# A helical minibinder against a probable molybdenum cofactor guanylyltransferase

Let's begin with the surface that the binder covered. On our target, a probable molybdenum cofactor guanylyltransferase from Sphingobacteriaceae, it came from two stretches of the chain. One, near the N-terminus, was mostly loop and offered methionines, a valine and a tryptophan. The other, near the C-terminus, was mostly helix, with a proline and several alanines among charged residues.

Here is the target: MDRPLKGLVLAGGRSTRMSVSKAEMVWHGKEQQYYLADLLKSCCGDVFISCRREQVNRINPDYQTIPDQYVNAGPLEAILTAFQKYPATAWMVIACDLPLMDLQTLKFLKKERDELKIATVFENQEDGLPEPLIGIWEPESYELLKMYQQKEHLSLRKILIKHGAKIIKAPETDALMNANTPEDAKRIAEVLSEKASFNR

And here is the starting design, a minibinder of 77 residues: SMTRLEREALALIEQIRRDFPEARETLEPKAEVFEKIVRAREASGDTAETRREAEQLVINLYVLLAELKARRAEARQ

Folding the sequences together gives this model.
């Protein structure tokens, strides 16, 4: 029997003084946080945007939120907060720095889900290590996440390696490309432009 | 002289002005950020902070360019 699966968009990252956050960037005609939330709604039951407390009033009220509960919360704490609010569910988690993420990749992840593992995640093809900010985290991972947070060893990747996550290969590795540098952004913009001008 | 990141930002701003004049209201705030970055570097030097601001501006300009190209492709269909 499949355990319930909810969606979580990690939107709590900060921006520089002169720009918007990764969650607020517009790659697909709407803010990335809403684009990813809408993708998750096609694969999951309830979907939530994980955010800083000061962001709640700026988020479109058509979307549900889970505000941070930890001081200076990162991705590990965001996932912990989601489990604390809904402890009997698995979470499909996605960070906003994946502008090429698509429904095909999320459906493949859901199909490959292994409820007997602490998580199901993709392999980063370049270094062979698990990609921690796109994956399904099972309820059994909660105590591990809590233990690591208390020890201030906040490496999700270390949890995935040490504690037996299922690691799968993405059907399209472009979906895992993040947008951290000008070079990344240039490449992503080229890919999106090619897709948009398909008939030209 | 301008830094590599400032040259890249300027080239993108000029490309968008030329190719997407309809985007003026969206573009010009980013052009104002460019001017502030240049002034900050001229005043304080090429610091880690001014470099980070320039990197983020270049990222945001590529985002804007990608969206504008996508809207134009959809309109032509």
């Amino acid at each position: 029997m499949d355990r319930p699966l909810k969606g979580l968009v990690l939107a709590g990252g900060r921006s520089t003084r002169m720009s918007v956050s990764k969650a607020e960037m517009v790659w697909h005609g709407k803010e990335q946080q809403y684009y990813l939330a809408d993708l998750l709604k096609s694969c999951c039951g309830d979907v939530f945007i994980s955010c800083r407390r000061e962001q709640v009033n700026r988020i479109n009220p058509d979307y549900q939120t889970i505000p941070d509960q930890y001081v200076n919360a990162g991705p590990l704490e965001a996932i912990l907060t989601a489990f604390q609010k809904y402890p009997a569910t698995a979470w499909m988690v996605i960070a906003c720095d994946l502008p090429l993420m698509d429904l095909q990749t999320l459906k493949f992840l859901k199909k490959e889900r292994d409820e007997l593992k602490i998580a199901t995640v993709f392999e980063n093809q370049e270094d062979g290590l698990p990609e921690p900010l796109i994956g399904i985290w099972e309820p059994e991972s909660y105590e591990l996440l809590k233990m690591y947070q208390q020890k201030e060893h906040l490496s999700l990747r270390k949890i995935l390696i040490k504690h037996g996550a299922k690691i799968i290969k993405a059907p399209e590795t472009d979906a895992l490309m993040n947008a951290n540098t000008p070079e990344d952004a240039k490449r992503i913009a080229e890919v999106l432009s090619e897709k948009a001008s398909f008939n030209r | 002289s301008m830094t590599r990141l400032e040259r890249e930002a300027l080239a993108l701003i000029e490309q968008i002005r030329r190719d997407f004049p309809e985007a003026r209201e969206t573009l010009e705030p980013k052009a104002e950020v460019f001017e502030k970055i240049v002034r900050a570097r001229e005043a304080s030097g090429d610091t880690a902070e001014t470099r980070r601001e320039a990197e983020q501006l270049v990222i945001n300009l590529y985002v804007l360019l990608a969206e504008l190209k996508a809207r134009r492709a959809e309109a032509r269909q």

All the structures were modelled and all the binding outcomes predicted from them; nothing was measured.

The binder met the target mainly with its third helix. Each variant carried one edit to the best design so far, which I'll call the baseline, and an edit was carried forward only if it improved the prediction.

## Along the binder's third helix

Under E53V, predicted affinity for the target held about steady. The binder's E53, on the third helix, lay against the target's M18, and valine did the same, although a salt bridge from binder E49 to target R17 disappeared. In this setting, a small nonpolar side chain was apparently a fair substitute for glutamate.

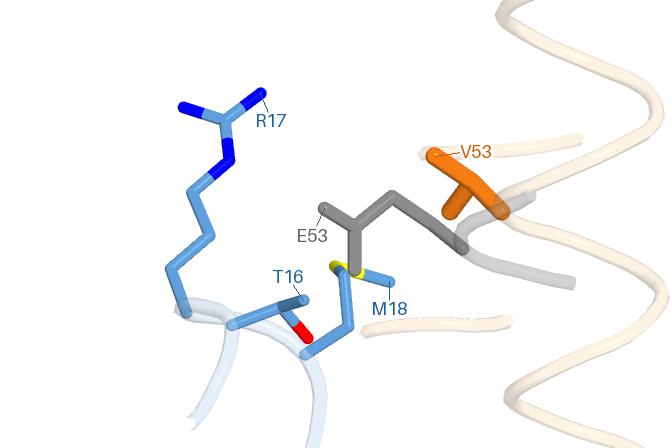
E53V is shown beside target T16, R17 and M18, with the old side chain gray, the new one orange and the target's residues blue. Each close-up shows one of several predicted models, with close polar atoms joined by dashes; the text follows the consensus of the predictions, so the two can differ.

The predicted consequence of A66L was greatly weakened binding. The binder's A66 had rested on the target's A189, and with leucine there the binder could not be placed reliably. Facing alanines let two helices approach closely, so the larger side chain probably had no room.

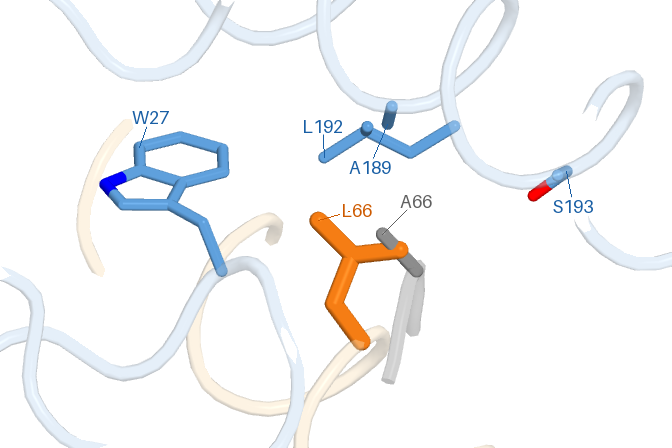
A66L is shown with target W27, A189, L192 and S193.

The K69R variant was predicted to bind more strongly than the baseline, and it became the new baseline. The binder's lysine had only grazed target S193; arginine grazed both S193 and A189, while the salt bridge from binder E49 to target R17 was lost. Arginine reaches farther, but such light contacts don't really explain the gain.

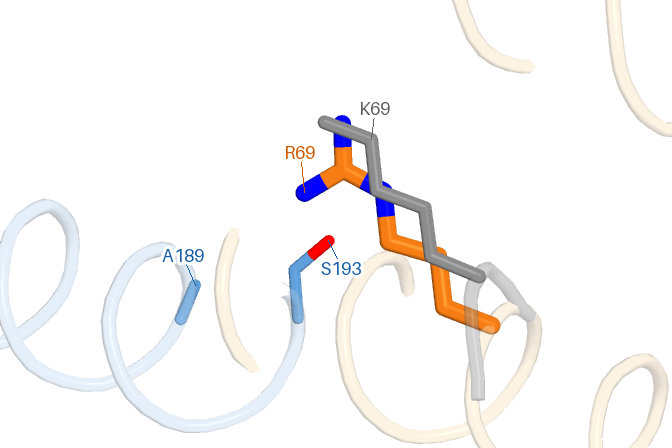
K69R appears beside target A189 and S193.

## Around the target's P182 and W27

Under L5D, computed affinity went down sharply. L5, on the binder's first helix, just brushed the target's P182, as did the aspartate, but farther along the interface binder A66 lost its contact with target A189. A charge in place of leucine may have disturbed the binder's own packing or its seat on the target.

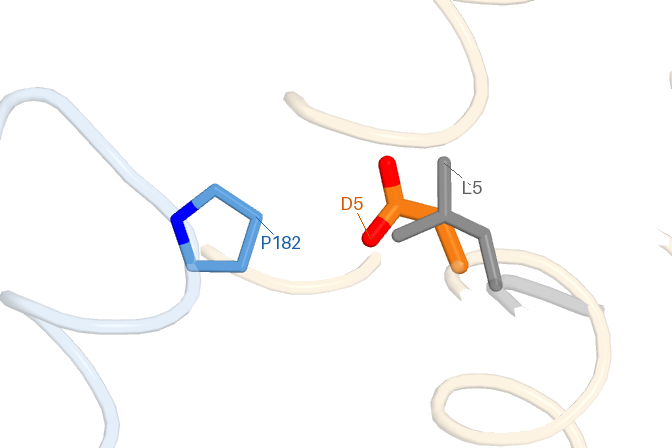
L5D is drawn with target P182.

For V63I, the modelled consequence was weakened binding. In the baseline, V63 on the binder's third helix sat against the target's M25 and W27, and isoleucine kept both partners. The extra carbon found nothing new to touch, and I would infer that it crowded a snug spot.

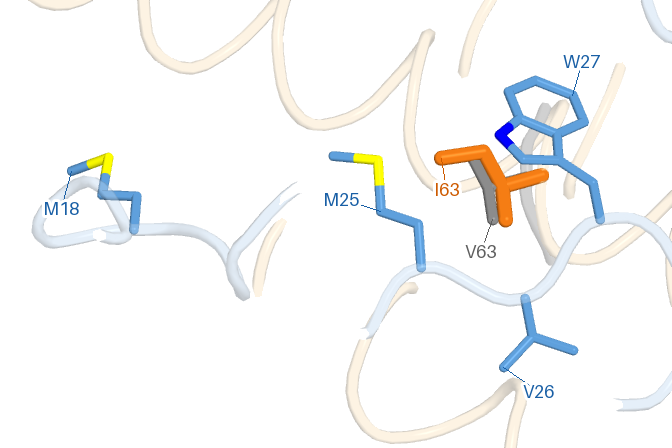
V63I is shown among target M18, M25, V26 and W27.

The E55L variant was expected to bind far less strongly than the baseline. E55, on the binder's third helix, had leaned on the target's P182, and the variant had no dependable bound arrangement. You might think leucine would suit a proline, but its branched shape or the missing charge may have been costly. The contact alone doesn't settle it.

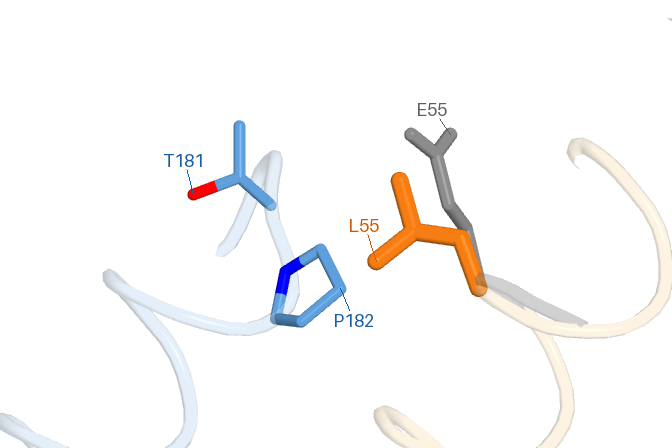
The E55L variant is laid onto the earlier design's pose, with target T181 and P182.

Under A66L, now made in the baseline carrying R69, predicted affinity again fell steeply. Here the binder's alanine touched both W27 and A189 of the target, and leucine once more left the binder's placement uncertain. The same result in two backgrounds suggested a space too tight for leucine.

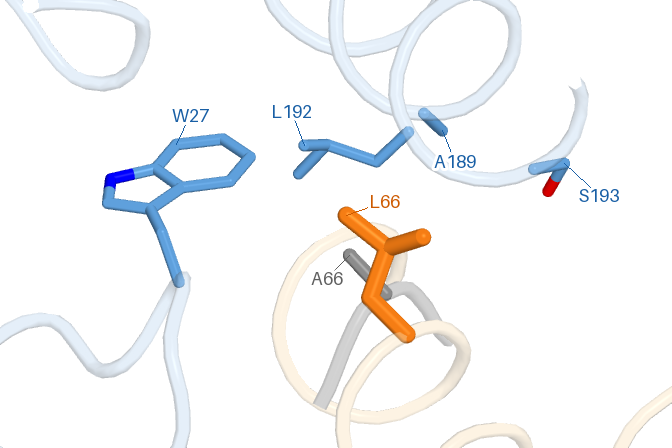
A66L is drawn among target W27, A189, L192 and S193.

The computed consequence of E8K was much weaker binding. E8, on the binder's first helix, made only glancing contact with the target's K186, and after the edit no convincing complex emerged. Charges act without close packing, so the edit plausibly turned an attraction into a repulsion between two lysines.

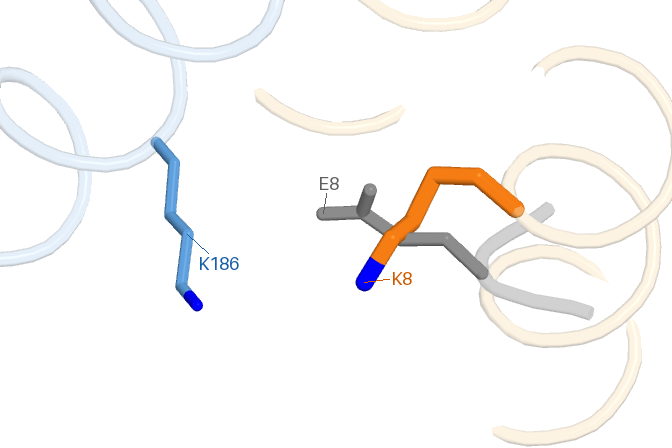
E8K appears with target K186.

## From the target's T16 loop to P182

The Q56M variant was predicted to bind far more strongly than the baseline. On the binder's third helix, glutamine had lain against target S19, whereas methionine lay against T16. Binder E53 now also touched and hydrogen-bonded to T16, and binder K36 met target M18. The flexible, nonpolar side chain seemed to seat this whole region better against the loop. Q56M joined K69R in the baseline.

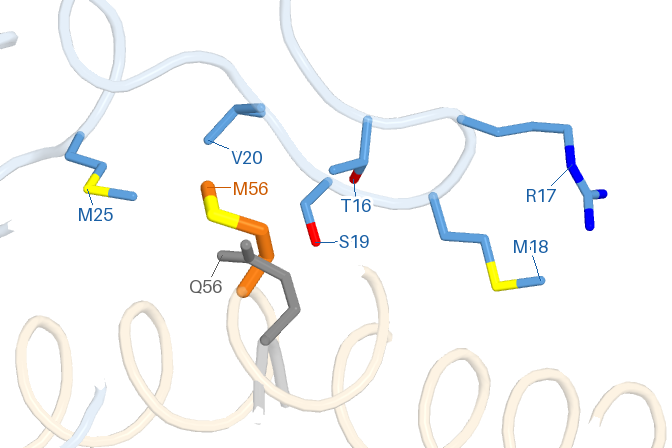
Q56M is shown with target T16, R17, M18, S19, V20 and M25.

Under L5F, modelled affinity stayed about level. Where the binder's leucine had skimmed the target's P182, phenylalanine made fuller contact, but that brought no clear benefit and leucine stayed. Taken with the aspartate variant, this suggested that nonpolar character mattered more here than size.

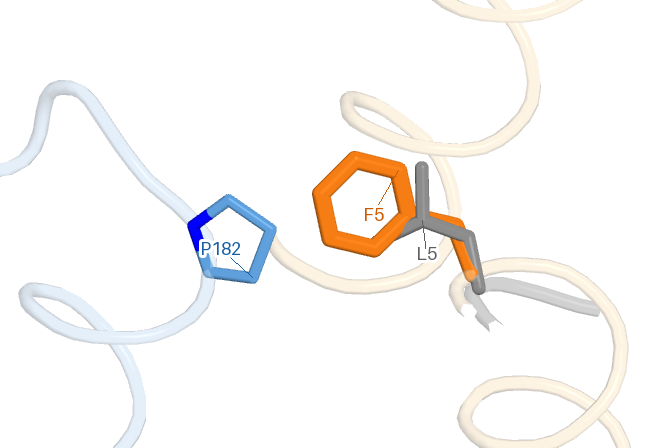
L5F is drawn beside target P182.

For I59A, the predicted consequence was a large loss of binding strength. The binder's I59 sat in the middle of the interface, touching M25 in one stretch of the target and T181, P182 and A185 in the other. With alanine, the binder found no reliable position. A lone methyl group presumably left a hollow where isoleucine had joined the two surfaces.

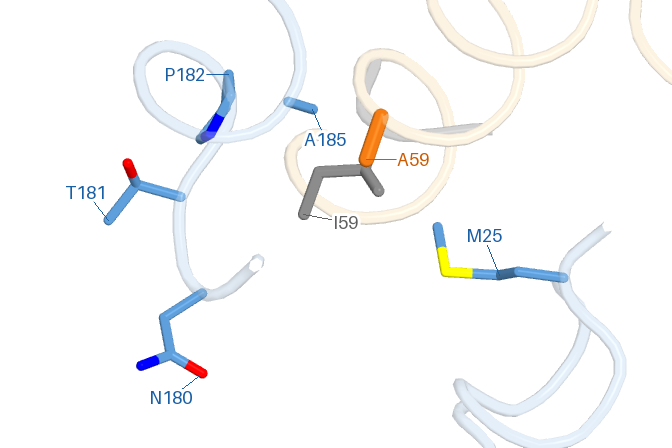
I59A appears among target M25, N180, T181, P182 and A185.

## Facing the target's W27 and A189

The V63A variant was computed to bind more strongly than the baseline. The binder's valine had touched target V26 and W27, and alanine kept only W27. Around it, binder M56 reached target K22, binder N60 reached target M25, and binder E67 hydrogen-bonded to the backbone of target G29, although binder K36 left target M18. The smaller residue probably let the helix settle closer, which would also fit the isoleucine result. The baseline now carried Q56M/V63A/K69R.

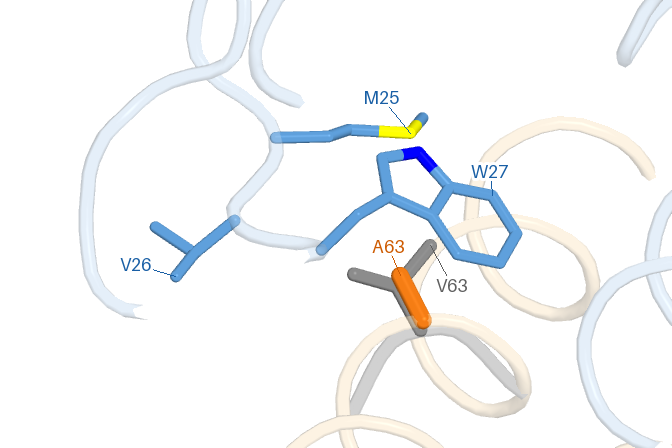
V63A is shown with target M25, V26 and W27.

Under E67A, expected affinity was essentially unchanged. The binder's glutamate had touched target G29 and hydrogen-bonded to its backbone, while alanine merely brushed V26 and W27. That bond was apparently dispensable, perhaps because water could serve as well. The baseline kept E67.

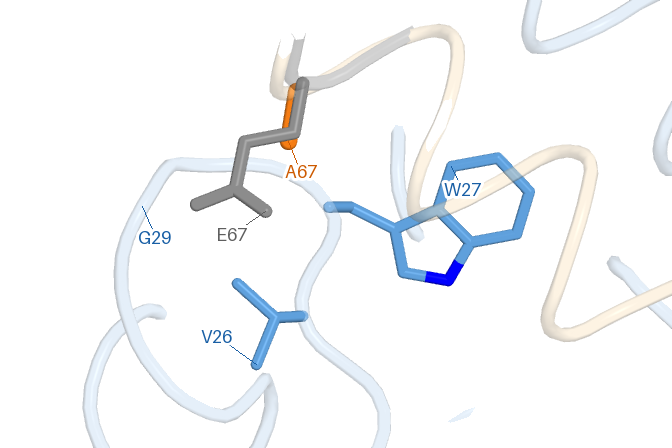
E67A is drawn with target V26, W27 and G29.

The modelled consequence of Y62F was preserved binding. Y62, on the binder's third helix, lay across the target's A185, K186 and A189, and phenylalanine covered the same residues. The ring therefore seemed to do the work, with little help from the hydroxyl. Tyrosine stayed.

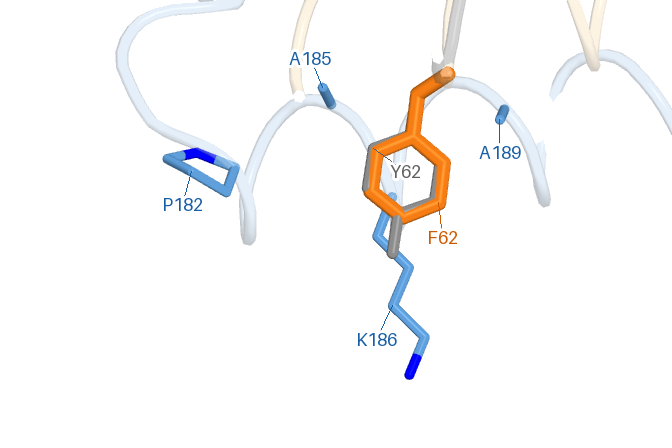
Y62F appears beside target P182, A185, K186 and A189.

The Y62E variant was predicted to bind much less strongly than the baseline. Without the binder's ring over target A185, K186 and A189, no trustworthy complex was obtained. Glutamate could in principle pair with that lysine, but it was probably a poor cover for two alanines and the lysine's hydrocarbon stem.

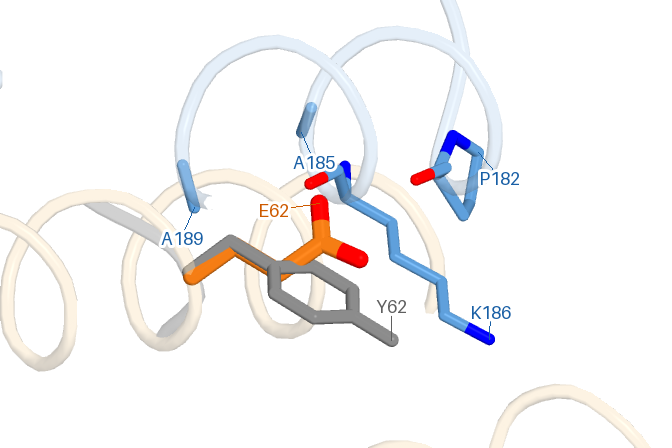
The Y62E variant is laid onto the earlier design's pose, with target P182, A185, K186 and A189.

## Along the target's stretch from T16 to W27

Under I59M, computed affinity held roughly steady. The binder's methionine kept isoleucine's partners, target M25, T181, P182 and A185, and added A179 and N180. Binder E53 gained hydrogen bonds to target S19, while binder M56 lost target K22. Either large nonpolar side chain seemed to fill the space adequately, and I59 remained.

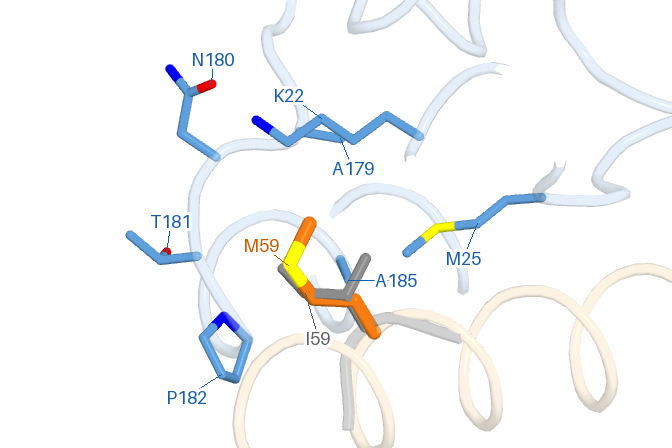
I59M is shown among target K22, M25, A179, N180, T181, P182 and A185.

For A63S, the expected consequence was binding of about the same strength. The binder's serine kept alanine's contact with target W27 and added a hydrogen bond to the backbone of V26. That bond may only have repaid the cost of taking a hydroxyl out of water. Small size looked like the main requirement, and alanine stayed.

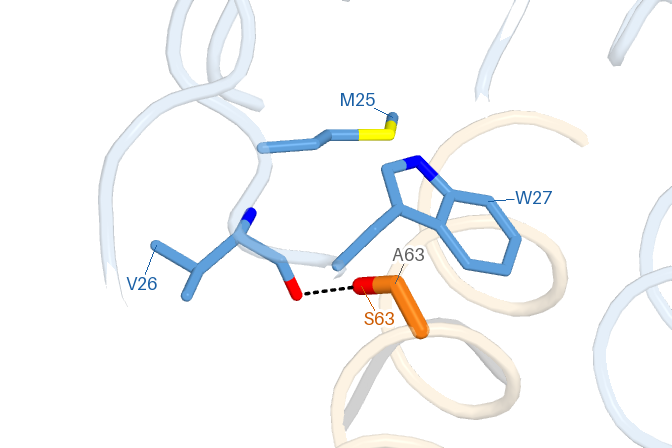
A63S is drawn beside target M25, V26 and W27.

The E53R variant was predicted to bind far less strongly than the baseline. By now the binder's E53 rested on target T16 and M18, hydrogen-bonding to T16 and to the backbone of R17 and M18. Arginine kept only a faint touch on M18, and binder L5 and M56 lost their packing against target P182 and K22, respectively.

Arginine's side chain cannot accept hydrogen bonds as glutamate does, and its length and charge probably fitted badly near target R17. Remember that valine had been tolerated here, but it was small and neutral, and it was tried before those bonds formed.

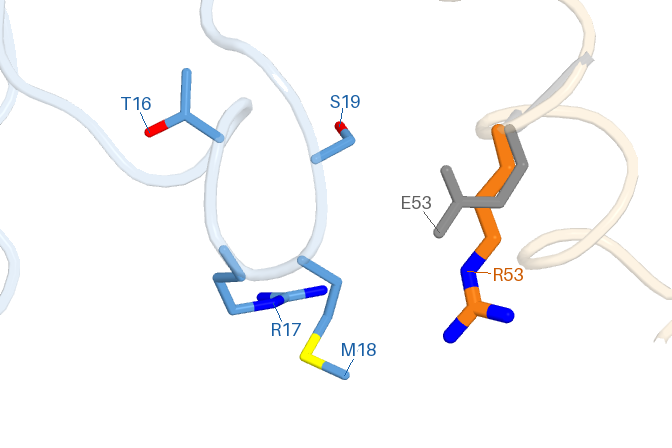
E53R appears with target T16, R17, M18 and S19.

## The whole interface

The best design overall carried Q56M/V63A/K69R. It was predicted to bind far more strongly than the starting design, and its interface was modelled with confidence.

Here is its sequence: SMTRLEREALALIEQIRRDFPEARETLEPKAEVFEKIVRAREASGDTAETRREAEMLVINLYALLAELRARRAEARQ

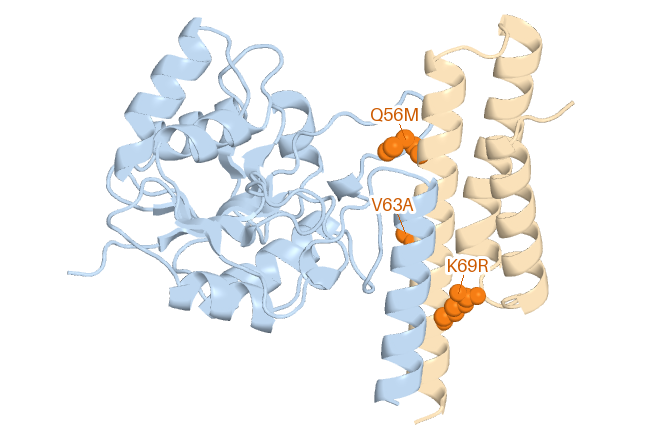
The whole final complex is shown with the target pale blue, the binder pale orange and the side chains changed by Q56M/V63A/K69R as orange spheres.

So what did this target want from a binder? The predictions favored a helix with large side chains at two central positions: isoleucine or methionine at 59, spanning the target's M25 and P182, and an aromatic ring at 62, over its A185, K186 and A189. Beside them they favored small residues, with alanine or serine at binder position 63 against target W27, and alanine at 66.

At the target's T16 loop, they favored methionine at binder position 56, accompanied by a hydrogen-bonding glutamate at 53. Around the edges, they preferred a nonpolar residue at binder position 5, the original glutamates at 8 and 55, and arginine over lysine at 69, while 67 tolerated alanine.

The changes to avoid in the binder, according to these predictions, were added bulk at 63 or 66, a much smaller side chain at 59, leucine at 55, negative charge at 5 or 62, and positive charge at 8 or 53.